# Substitutions in a minibinder against an XRE-family regulator

The target is a Bacillota transcriptional regulator containing an XRE-family helix-turn-helix domain, and the sequence used may be only part of the protein. Its binding site is a broad, mostly helical surface that mixes hydrophobic patches with charged side chains.

Target sequence: MDTINIGKIISDKRKEKGITQEGLANYLGVSKPAVSKWESGQSYPDILLLPVLAAYFDISVDELIGYEPKMTKEDVRKLYHRLAAEFAKEPFDKVYGECEGYLKKYFSCWYLQYQIGLLYLNHCALAGSPDRNEKVLQRAVEVFESVEHSSDDVSLAKQAMQIKAYCYICQQKPAEAIEVLERLSEPVIQSEALLIKAYQLKGDKKKAIEYLQGYTCTSLNALLGTAADFFQLYADQPDRMDQYYDIYIKLIDIFEIEQLFSGGLYTIYLVAASVYVIQERNEKALDVLDRYVDLAKRNARKDFTLHGSRIFDSLDEYLKTIDVETLAPRSPEVIWRDIKNIVSDNPAFRPLEKEARFQKIKRSLQELLSQKDE

Starting binder: MSSSERRSIRLLVKEARGLRNLMKYHLSKGKELLDSGDESKKKALKFFAMAAELLFFYDFSPF

Co-folded model of the target and the binder:
């Protein structure tokens, strides 16, 4: 098992192309028995035939001989951050070509493949034109498809399917996204709900309460996450929009969401305001944006970490129990700049530009950001 | 469903530069759709919402 096992690869690739051993032999200028011996592992092709075989099958020589260069997850993480920094500073085509080189060299390192796909998704807007951006996004889809179909890591393959579906949504291809996402869907009982019951039966009330509050908080976050979709789907029914907006505002107040995770509230307010603008109800949009500014003012000295609250006073203990990598990479300074810019630079709010209230809102956010420079 | 599915979504938006670029992509798509007419307003709204969701997509979700 220390030998290069090229024979299976030749056999598989030949069959993919739909040719016989004799057909391959004729193309290469060798005898059929030579090809047969290669495929059975009895002999190897002449080294000079390796580039010809690789080109014919449209694979690298490394793929042909079964050499699979590997990169650790740590090396992939370092590479990702280096390439991301290069996209910010170097000509796009240079960095894109470098990424393609890594895809080819590390053709079976599926974690690296997946991470390059993410680089393409995250940086496709830098390609310089809508047509070029779309080509890069489509290339990301191809990379995720390759990971989906070829990774023996089931979790990574499912991740690639999810991101591919996200790419399809970005491309405005809903049928393709639905097909992928419905294959991923299955009914499951939430394990957290069962853990609550199990710890109760075990008599561990402290752990039962910790999991109860953690599961309730997670469920509440998921529920609040549907606000944007309700507002969008009822955008053409102003009375229904108002009803759902009022429901979510009351939910936020009842659970004291601002004390728990105020960051999600900015999203809710932004989408509600944009729906009110679409409805040509500018005073309501400005009322919502006033709430947005007031929220920012009240939380100006706070970070964006998830932590316990009055209602969820065992949440901090729960958070210690779970494996959460939530402290990556968005500094509070970046978040606060984006909170301002997504209001001041958002085309959705263009109809509000003439409103004195909107100019005051933008000034308030700019003043808040200027204070944080200190 | 699984904790690794939640980690996949986090990895999508983990990097701050990429997150901002993707937000700008969605805002640009929304603008293009608004400029193409009234029939595209709901599609434009979707992209504006997707941009807003990235503002805090990764900040606090252990899910």
């Amino acid at each position: 098992m220390d030998t290069i096992n090229i024979g299976k690869i030749i056999s598989d690739k030949r069959k993919e192309k739909g040719i016989t051993q004799e057909g391959l032999a004729n193309y290469l200028g060798v005898s059929k028995p030579a090809v047969s011996k290669w495929e059975s592992g009895q002999s190897y092709p002449d080294i000079l035939l390796l580039p010809v075989l690789a080109a014919y099958f449209d694979i690298s020589v490394d793929e042909l001989i079964g050499y699979e260069p590997k990169m650790t997850k740590e090396d992939v993480r370092k590479l990702y951050h280096r390439l991301a920094a290069e996209f910010a500073k170097e000509p796009f085509d240079k960095v894109y070509g470098e990424c393609e080189g890594y895809l080819k060299k590390y053709f079976s390192c599926w974690y690296l493949q997946y991470q390059i796909g993410l680089l393409y998704l995250n940086h496709c807007a830098l390609a310089g034109s809508p047509d070029r951006n779309e080509k890069v996004l489509q290339r990301a889809v191809e990379v995720f498809e390759s990971v989906e179909h070829s990774s023996d890591d089931v979790s990574l393959a499912k991740q690639a399917m999810q991101i591919k579906a996200y790419c399809y949504i970005c491309q405005q291809k809903p049928a393709e996204a639905i097909e992928v996402l419905e294959r991923l869907s299955e009914p499951v009982i939430q394990s957290e709900a069962l853990l609550i019951k199990a710890y109760q039966l075990k008599g561990d009330k402290k752990k039962a309460i910790e999991y109860l509050q953690g599961y309730t908080c997670t469920s509440l976050n998921a529920l609040l996450g549907t606000a944007a979709d309700f507002f969008q789907l009822y955008a053409d029914q102003p009375d229904r929009m108002d009803q759902y907006y009022d429901i979510y505002i009351k939910l936020i107040d009842i659970f004291e969401i601002e004390q728990l995770f105020s960051g999600g509230l900015y999203t809710i307010y932004l989408v509600a305001a944009s729906v009110y603008v679409i409805q040509e109800r500018n005073e309501k949009a400005l009322d919502v944006l006033d709430r947005y500014v007031d929220l920012a003012k009240r939380n100006a000295r706070k970070d964006f970490t998830l932590h316990g609250s009055r209602i969820f006073d065992s949440l901090d203990e729960y958070l210690k129990t779970i494996d959460v990598e939530t402290l990556a990479p968005r500094s509070p300074e970046v978040i606060w700049r984006d909170i301002k810019n997504i209001v001041s630079d958002n085309p959705a709010f263009r109809p509000l530009e003439k409103e004195a209230r909107f100019q005051k809102i933008k000034r308030s956010l700019q003043e808040l950001l200027s204070q944080k420079d200190e | 469903m699984s904790s690794s599915e939640r980690r996949s979504i986090r990895l999508l938006v983990k990097e701050a530069r990429g997150l901002r670029n993707l937000m700008k992509y969605h805002l640009s798509k929304g603008k293009e759709l608004l400029d193409s007419g009234d029939e595209s307003k709901k599609k434009a709204l979707k992209f504006f919402a997707m941009a807003a969701e990235l503002l805090f997509f990764y900040d606090f979700s252990p899910f």

The binder has three helices and 63 residues, and every residue named below with a number above 63 belongs to the target. All structures, gains, losses and ties here are computed, not measured. Each mutant is built from and compared with the reference, the best design so far.

## D35A and K43L

What happens when two charged residues turn nonpolar? With D35A and K43L, the mutant is predicted to bind far worse. Asp35 in helix 2 forms a salt bridge with target Arg350, while Lys43 in helix 3 grazes Gln172. Losing the bridge may matter, but the mutant cannot be placed reliably, so the cause stays open.

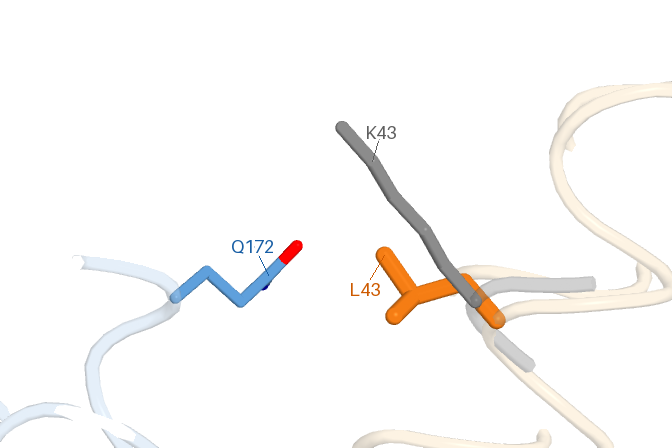
K43L beside target Gln172, with the old side chain gray, the new one orange and target residues blue. The close-ups each come from a single predicted structure, whose polar contacts are dashed; a bond that most other predictions lack is treated as absent in the text.

## R17D and K46T

How does the binder fare without two positive charges? R17D with K46T is predicted to bind better and becomes the reference. In helix 2, Arg17 rests against Ala85, whereas Asp17 only brushes Ala88 and His123. In helix 3, position 46 trades a salt bridge with Asp229 for a backbone hydrogen bond to Gln232. Tyr58 also gains contact with Ala328. Neither substitution can be credited alone.

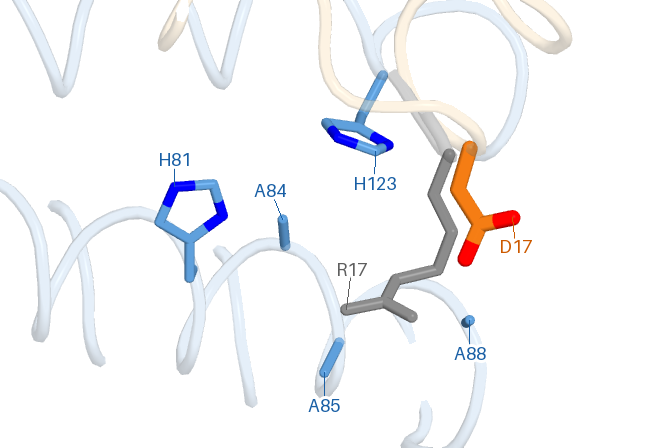
R17D near target His81, Ala84, Ala85, Ala88 and His123.

## D59Y

Does an aromatic ring suit the end of helix 3? D59Y is predicted to bind about as well, so the reference stays. Asp59 skims Val324 and Glu325, and the tyrosine finds no lasting partner. Leu55 loses its backbone hydrogen bond to Arg330 at no apparent cost.

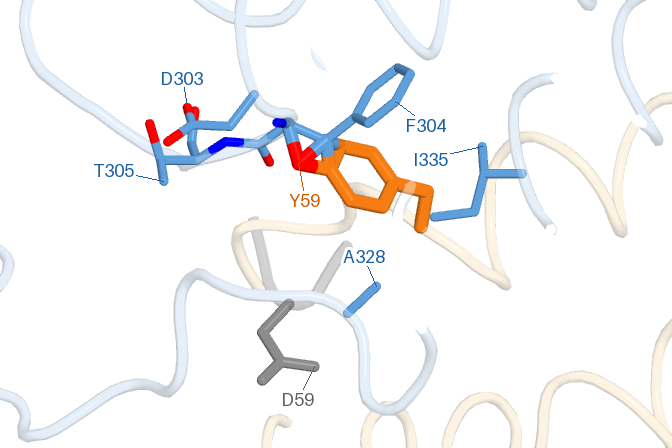
D59Y near target Phe304, Ala328 and Ile335, with the old binder overlaid on the new pose.

## V13F and Y58F

What do two new phenylalanines do? V13F with Y58F leaves predicted binding about the same and is not kept. Loop position 13 grazes Asn122 either way. In helix 3, Phe58 still lies against Phe261 and Leu306, but lacks tyrosine's hydrogen bond to the Phe304 backbone and swaps Ala328 for Thr326 and Leu327.

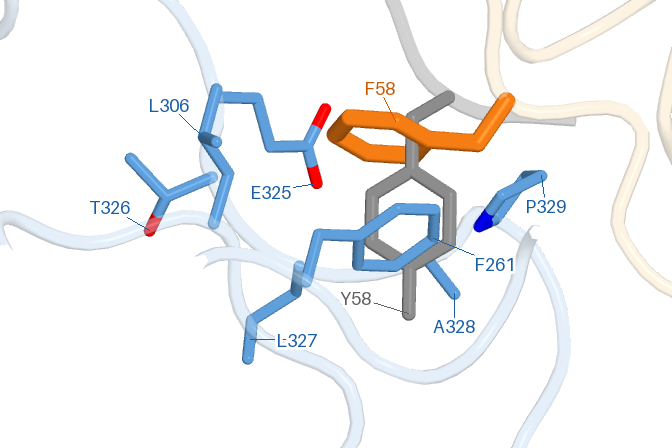
Y58F among target Phe261, Leu306, Thr326, Leu327 and Ala328.

## L33F and F48Y

Is there room for two larger side chains? The L33F and F48Y mutant is predicted to bind far more weakly. In the reference, Leu33 in helix 2 meets Gln172, and Phe48 in helix 3 covers Pro347 and Ala348. Added bulk or a buried hydroxyl could be responsible, but the mutant has no trustworthy bound structure to check.

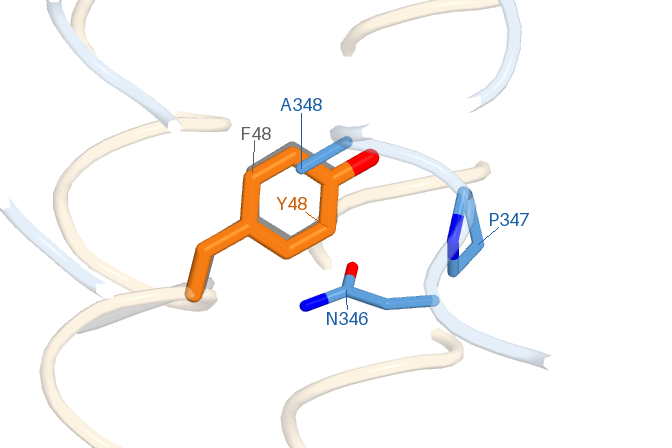
F48Y beside target Asn346, Pro347 and Ala348.

## S4Y and R20E

What comes of a new ring and a charge reversal? S4Y with R20E is predicted to bind much like the reference, which stands. Tyr4 in helix 1 just reaches Glu192. In helix 2, Arg20 sits near the like-charged Arg337, while Glu20 forms salt bridges with Arg330 and Arg337. However, it also approaches the negative Asp338, which may offset the benefit.

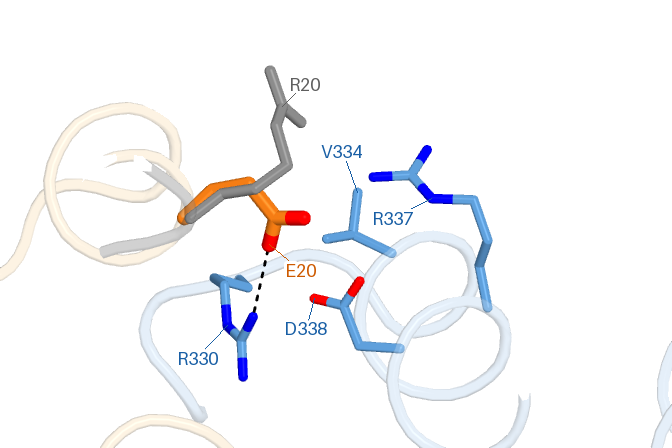
R20E among target Arg330, Val334, Arg337 and Asp338.

## L12I

Does side-chain branching matter in helix 1? L12I makes little difference to predicted binding and is set aside. Leu12 has no stable contact in this reference, whereas Ile12 meets Arg77, Tyr80 and Gln115 and hydrogen-bonds to Tyr80 through its backbone. These added contacts do not explain the tie.

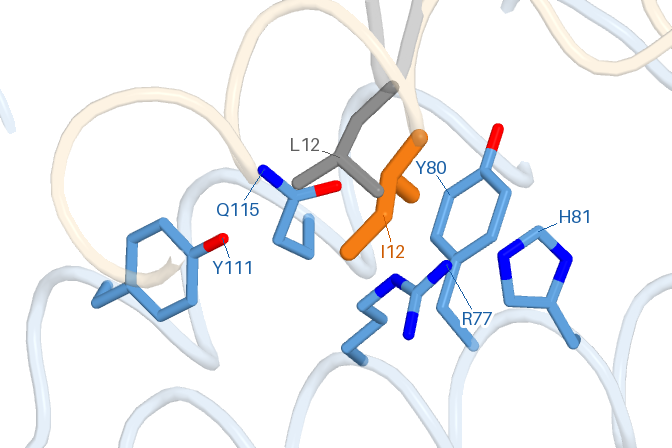
L12I near target Arg77, Tyr80 and Gln115.

## L19Q and K29Y

How does helix 2 take a glutamine and a tyrosine? With L19Q and K29Y, the binder is predicted to bind worse. Gln19 lies against Arg330 as leucine does, and Tyr29 turns a glancing contact with Gln172 into packing and a hydrogen bond. But the binder shifts, losing hydrogen bonds from Glu15 to Tyr80 and Asn21 to His123, which may outweigh the local gain.

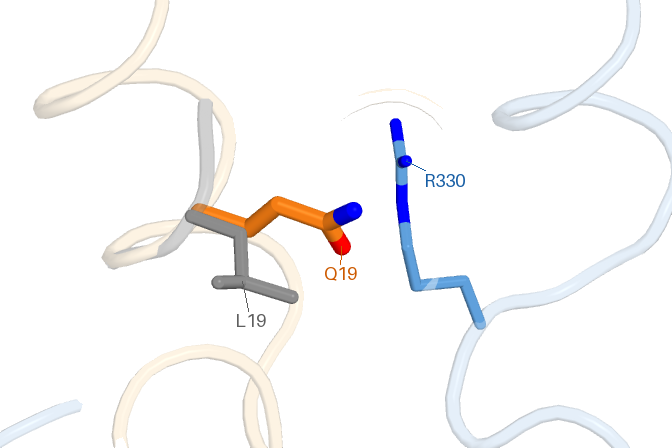
L19Q against target Arg330.

## Y58F

What does the Tyr58 hydroxyl contribute by itself? Y58F alone is predicted to bind about equally well, and tyrosine stays. The ring keeps Phe261 but loses Leu306, Ala328 and the hydrogen bond to Phe304, suggesting that these add little in this reference.

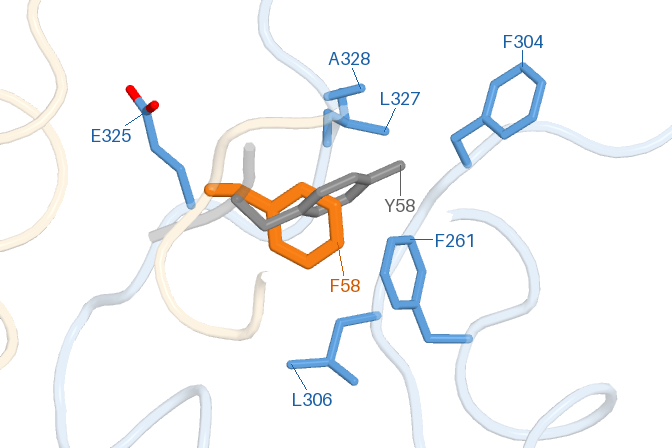
Y58F near target Phe261, Phe304, Leu306 and Ala328.

## S8L

What if a helix 1 serine becomes hydrophobic? S8L is predicted to bind more tightly and is carried forward. Ser8 has no regular partner, while Leu8 settles against Gln162 and Ile163. Nearby, Leu11 gains Gln159, and Leu12 gains Tyr166 and a backbone hydrogen bond to Asn122. The larger nonpolar side chain seems to anchor the helix, although Glu15 loses its bond to Tyr80.

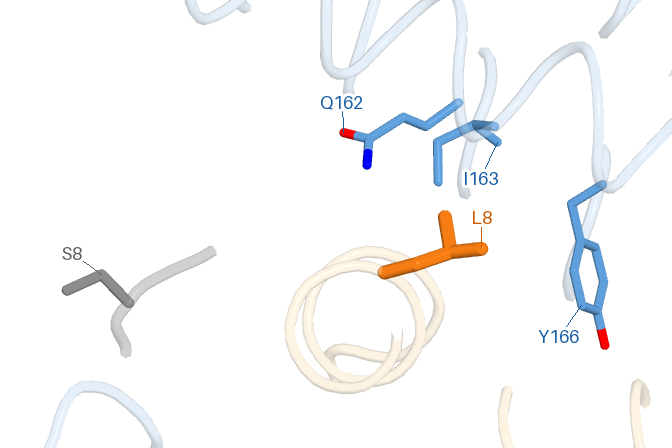
S8L beside target Gln162, Ile163 and Tyr166, with the old binder overlaid on the new pose.

## L19A and D59Y

How does Tyr59 behave alongside a smaller residue 19? L19A with D59Y is predicted to bind better, making it the reference. Ala19 gives up leucine's contact with Arg330. Position 59 moves from Phe261 to Val334, Ile335 and Asp338, hydrogen-bonding to the last, and Phe56 gains Leu270, Tyr292 and Ile342. D59Y alone is neutral in an earlier reference, so either L19A supplies the gain or the tyrosine depends on its surroundings.

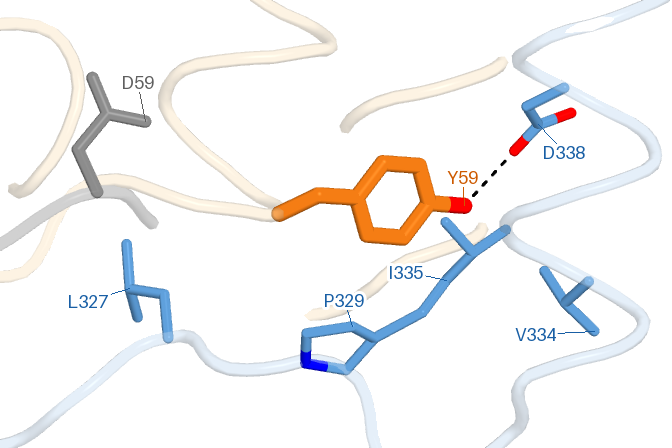
D59Y by target Val334, Ile335 and Asp338, with the old binder overlaid on the new pose.

## L12Q and F47H

Can polar residues stand in for two hydrophobic ones? The L12Q and F47H mutant is predicted to bind more weakly. Gln12 retains Ile163 and Tyr166 and adds a hydrogen bond to Asn122. His47 in helix 3 retains Cys170 and replaces packing against Gln172 with a hydrogen bond. These bonds may not repay the cost of stripping water from polar groups.

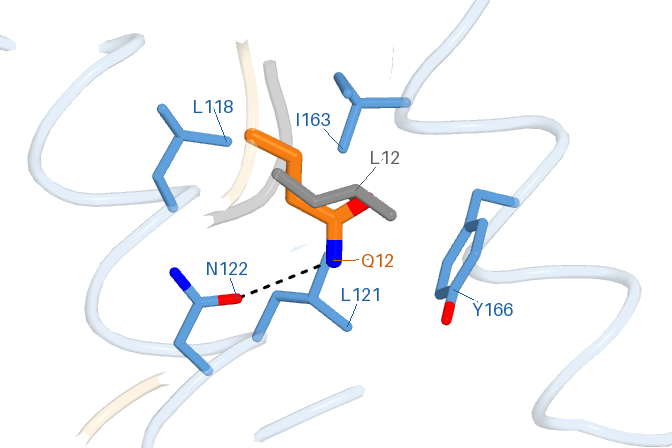
L12Q among target Leu118, Leu121, Asn122, Ile163 and Tyr166.

## L12I and F57T

What about isoleucine at 12 with threonine at 57? Together, L12I and F57T yield a mutant predicted to bind more tightly, and both are kept. Ile12 preserves leucine's contacts with Asn122, Ile163 and Tyr166 and adds the hydrophobic Leu121. Position 57 in helix 3 has no steady partner before or after. Elsewhere, the backbones of Arg10 and Val13 gain hydrogen bonds to Arg330, a change either substitution could promote.

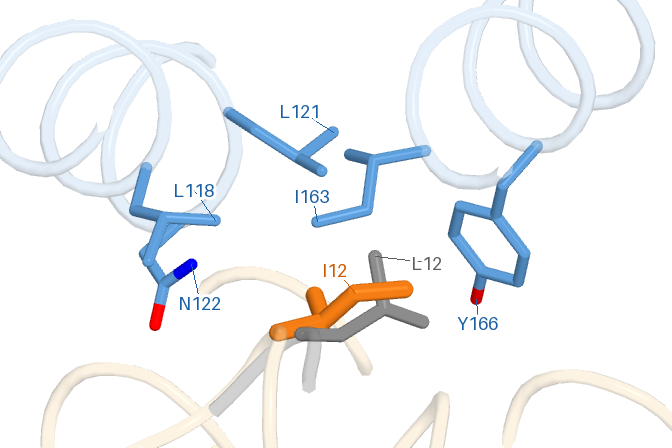
L12I among target Leu118, Leu121, Asn122, Ile163 and Tyr166.

## A16Q and F60Y

What do an added amide and hydroxyl bring? A16Q with F60Y is predicted to bind worse. Gln16 in helix 2 presses against Val334, which alanine only skims. In the tail, Tyr60 keeps phenylalanine's partners and adds Pro329. Arg10 and Val13, however, lose their bonds to Arg330, a possible reason for the decline.

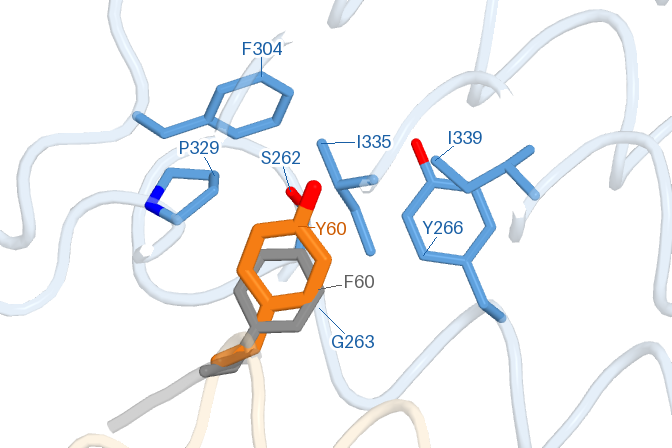
F60Y among target Gly263, Tyr266, Phe304, Pro329 and Ile335.

## F48L and Y59W

How does helix 3 respond to resizing two aromatic residues? With F48L and Y59W, the binder is predicted to bind more weakly. Leu48 still covers Pro347 and Ala348, and Trp59 still hydrogen-bonds to Asp338. But position 59 loses Ser331, and both it and Arg10 lose backbone bonds to Arg330. Perhaps the larger ring disturbs this target loop, or leucine fills its patch less well.

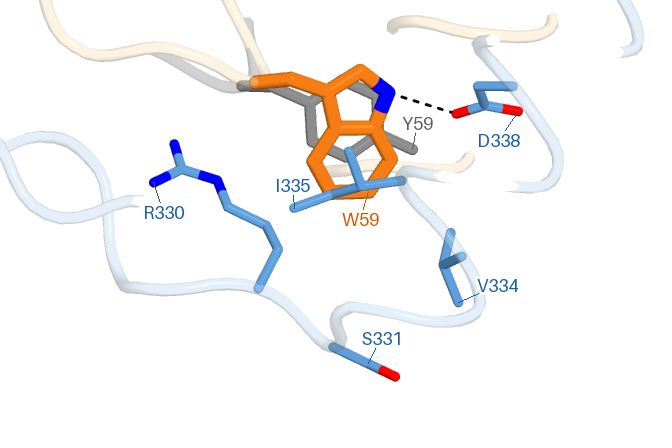
Y59W beside target Arg330, Ser331, Val334, Ile335 and Asp338.

## R6F and A16W

Do large rings suit helices 1 and 2? R6F with A16W is predicted to bind worse. Position 6 exchanges faint contacts with Asn221 and Ala222 for one with Thr326, and Trp16, like alanine, merely grazes Val334. Hydrogen bonds from Arg10 to Arg330 and Ser61 to Thr326 disappear, apparently without enough in return.

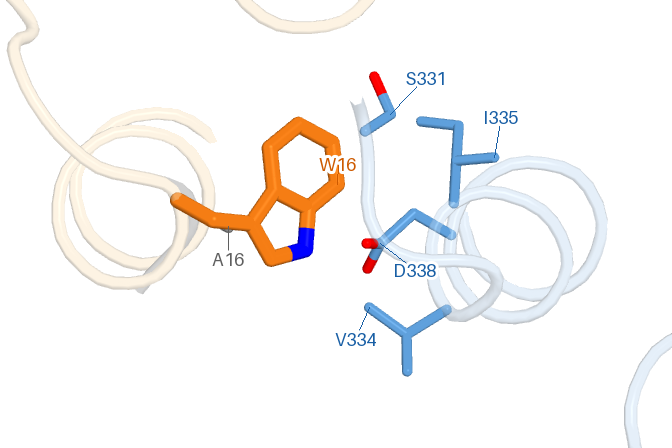
A16W near target Ser331, Val334, Ile335 and Asp338.

## What the predictions favor

The best design carries S8L, L12I, R17D, L19A, K46T, F57T and D59Y, and is predicted to bind far better than the start.

Final binder: MSSSERRLIRLIVKEADGARNLMKYHLSKGKELLDSGDESKKKALTFFAMAAELLFTYYFSPF

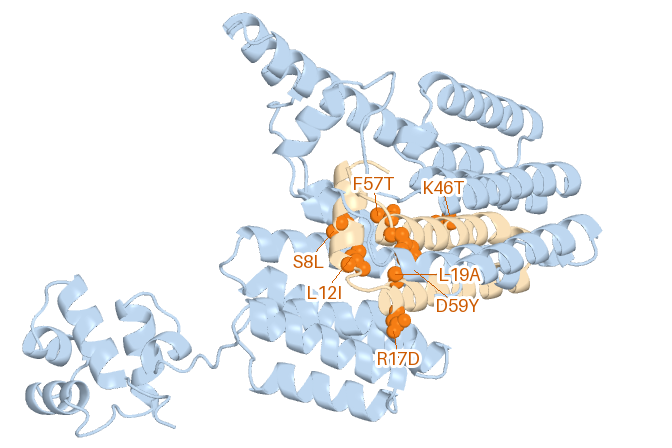
The final complex, with the target pale blue, the binder pale orange and side chains that differ from the start as orange spheres.

The predictions favor aliphatic side chains on helix 1: leucine at 8 against Gln162, the only gain traced to a single substitution, and isoleucine at 12 against Leu121, Ile163 and Tyr166. Aromatic residues carry much of the remaining interface. Phe47 meets Cys170, Phe48 covers Pro347, and Phe56, Phe60 and Phe63 occupy largely hydrophobic patches. Tyr59 offers both a ring for packing and a hydrogen bond to Asp338, while Arg20, Asp35 and Lys42 supply salt bridges.

The modelled target also seems to reward backbone hydrogen bonds to Arg330 from positions 10, 13 and 59. The changes to avoid all come from paired substitutions, so each is tentative: polar residues at 12 and 47, bulk at 16 or 33, replacing Phe48 or Phe60, enlarging Tyr59 and removing Asp35. In these predictions, a new local contact is seldom enough unless the rest of the binder also sits well.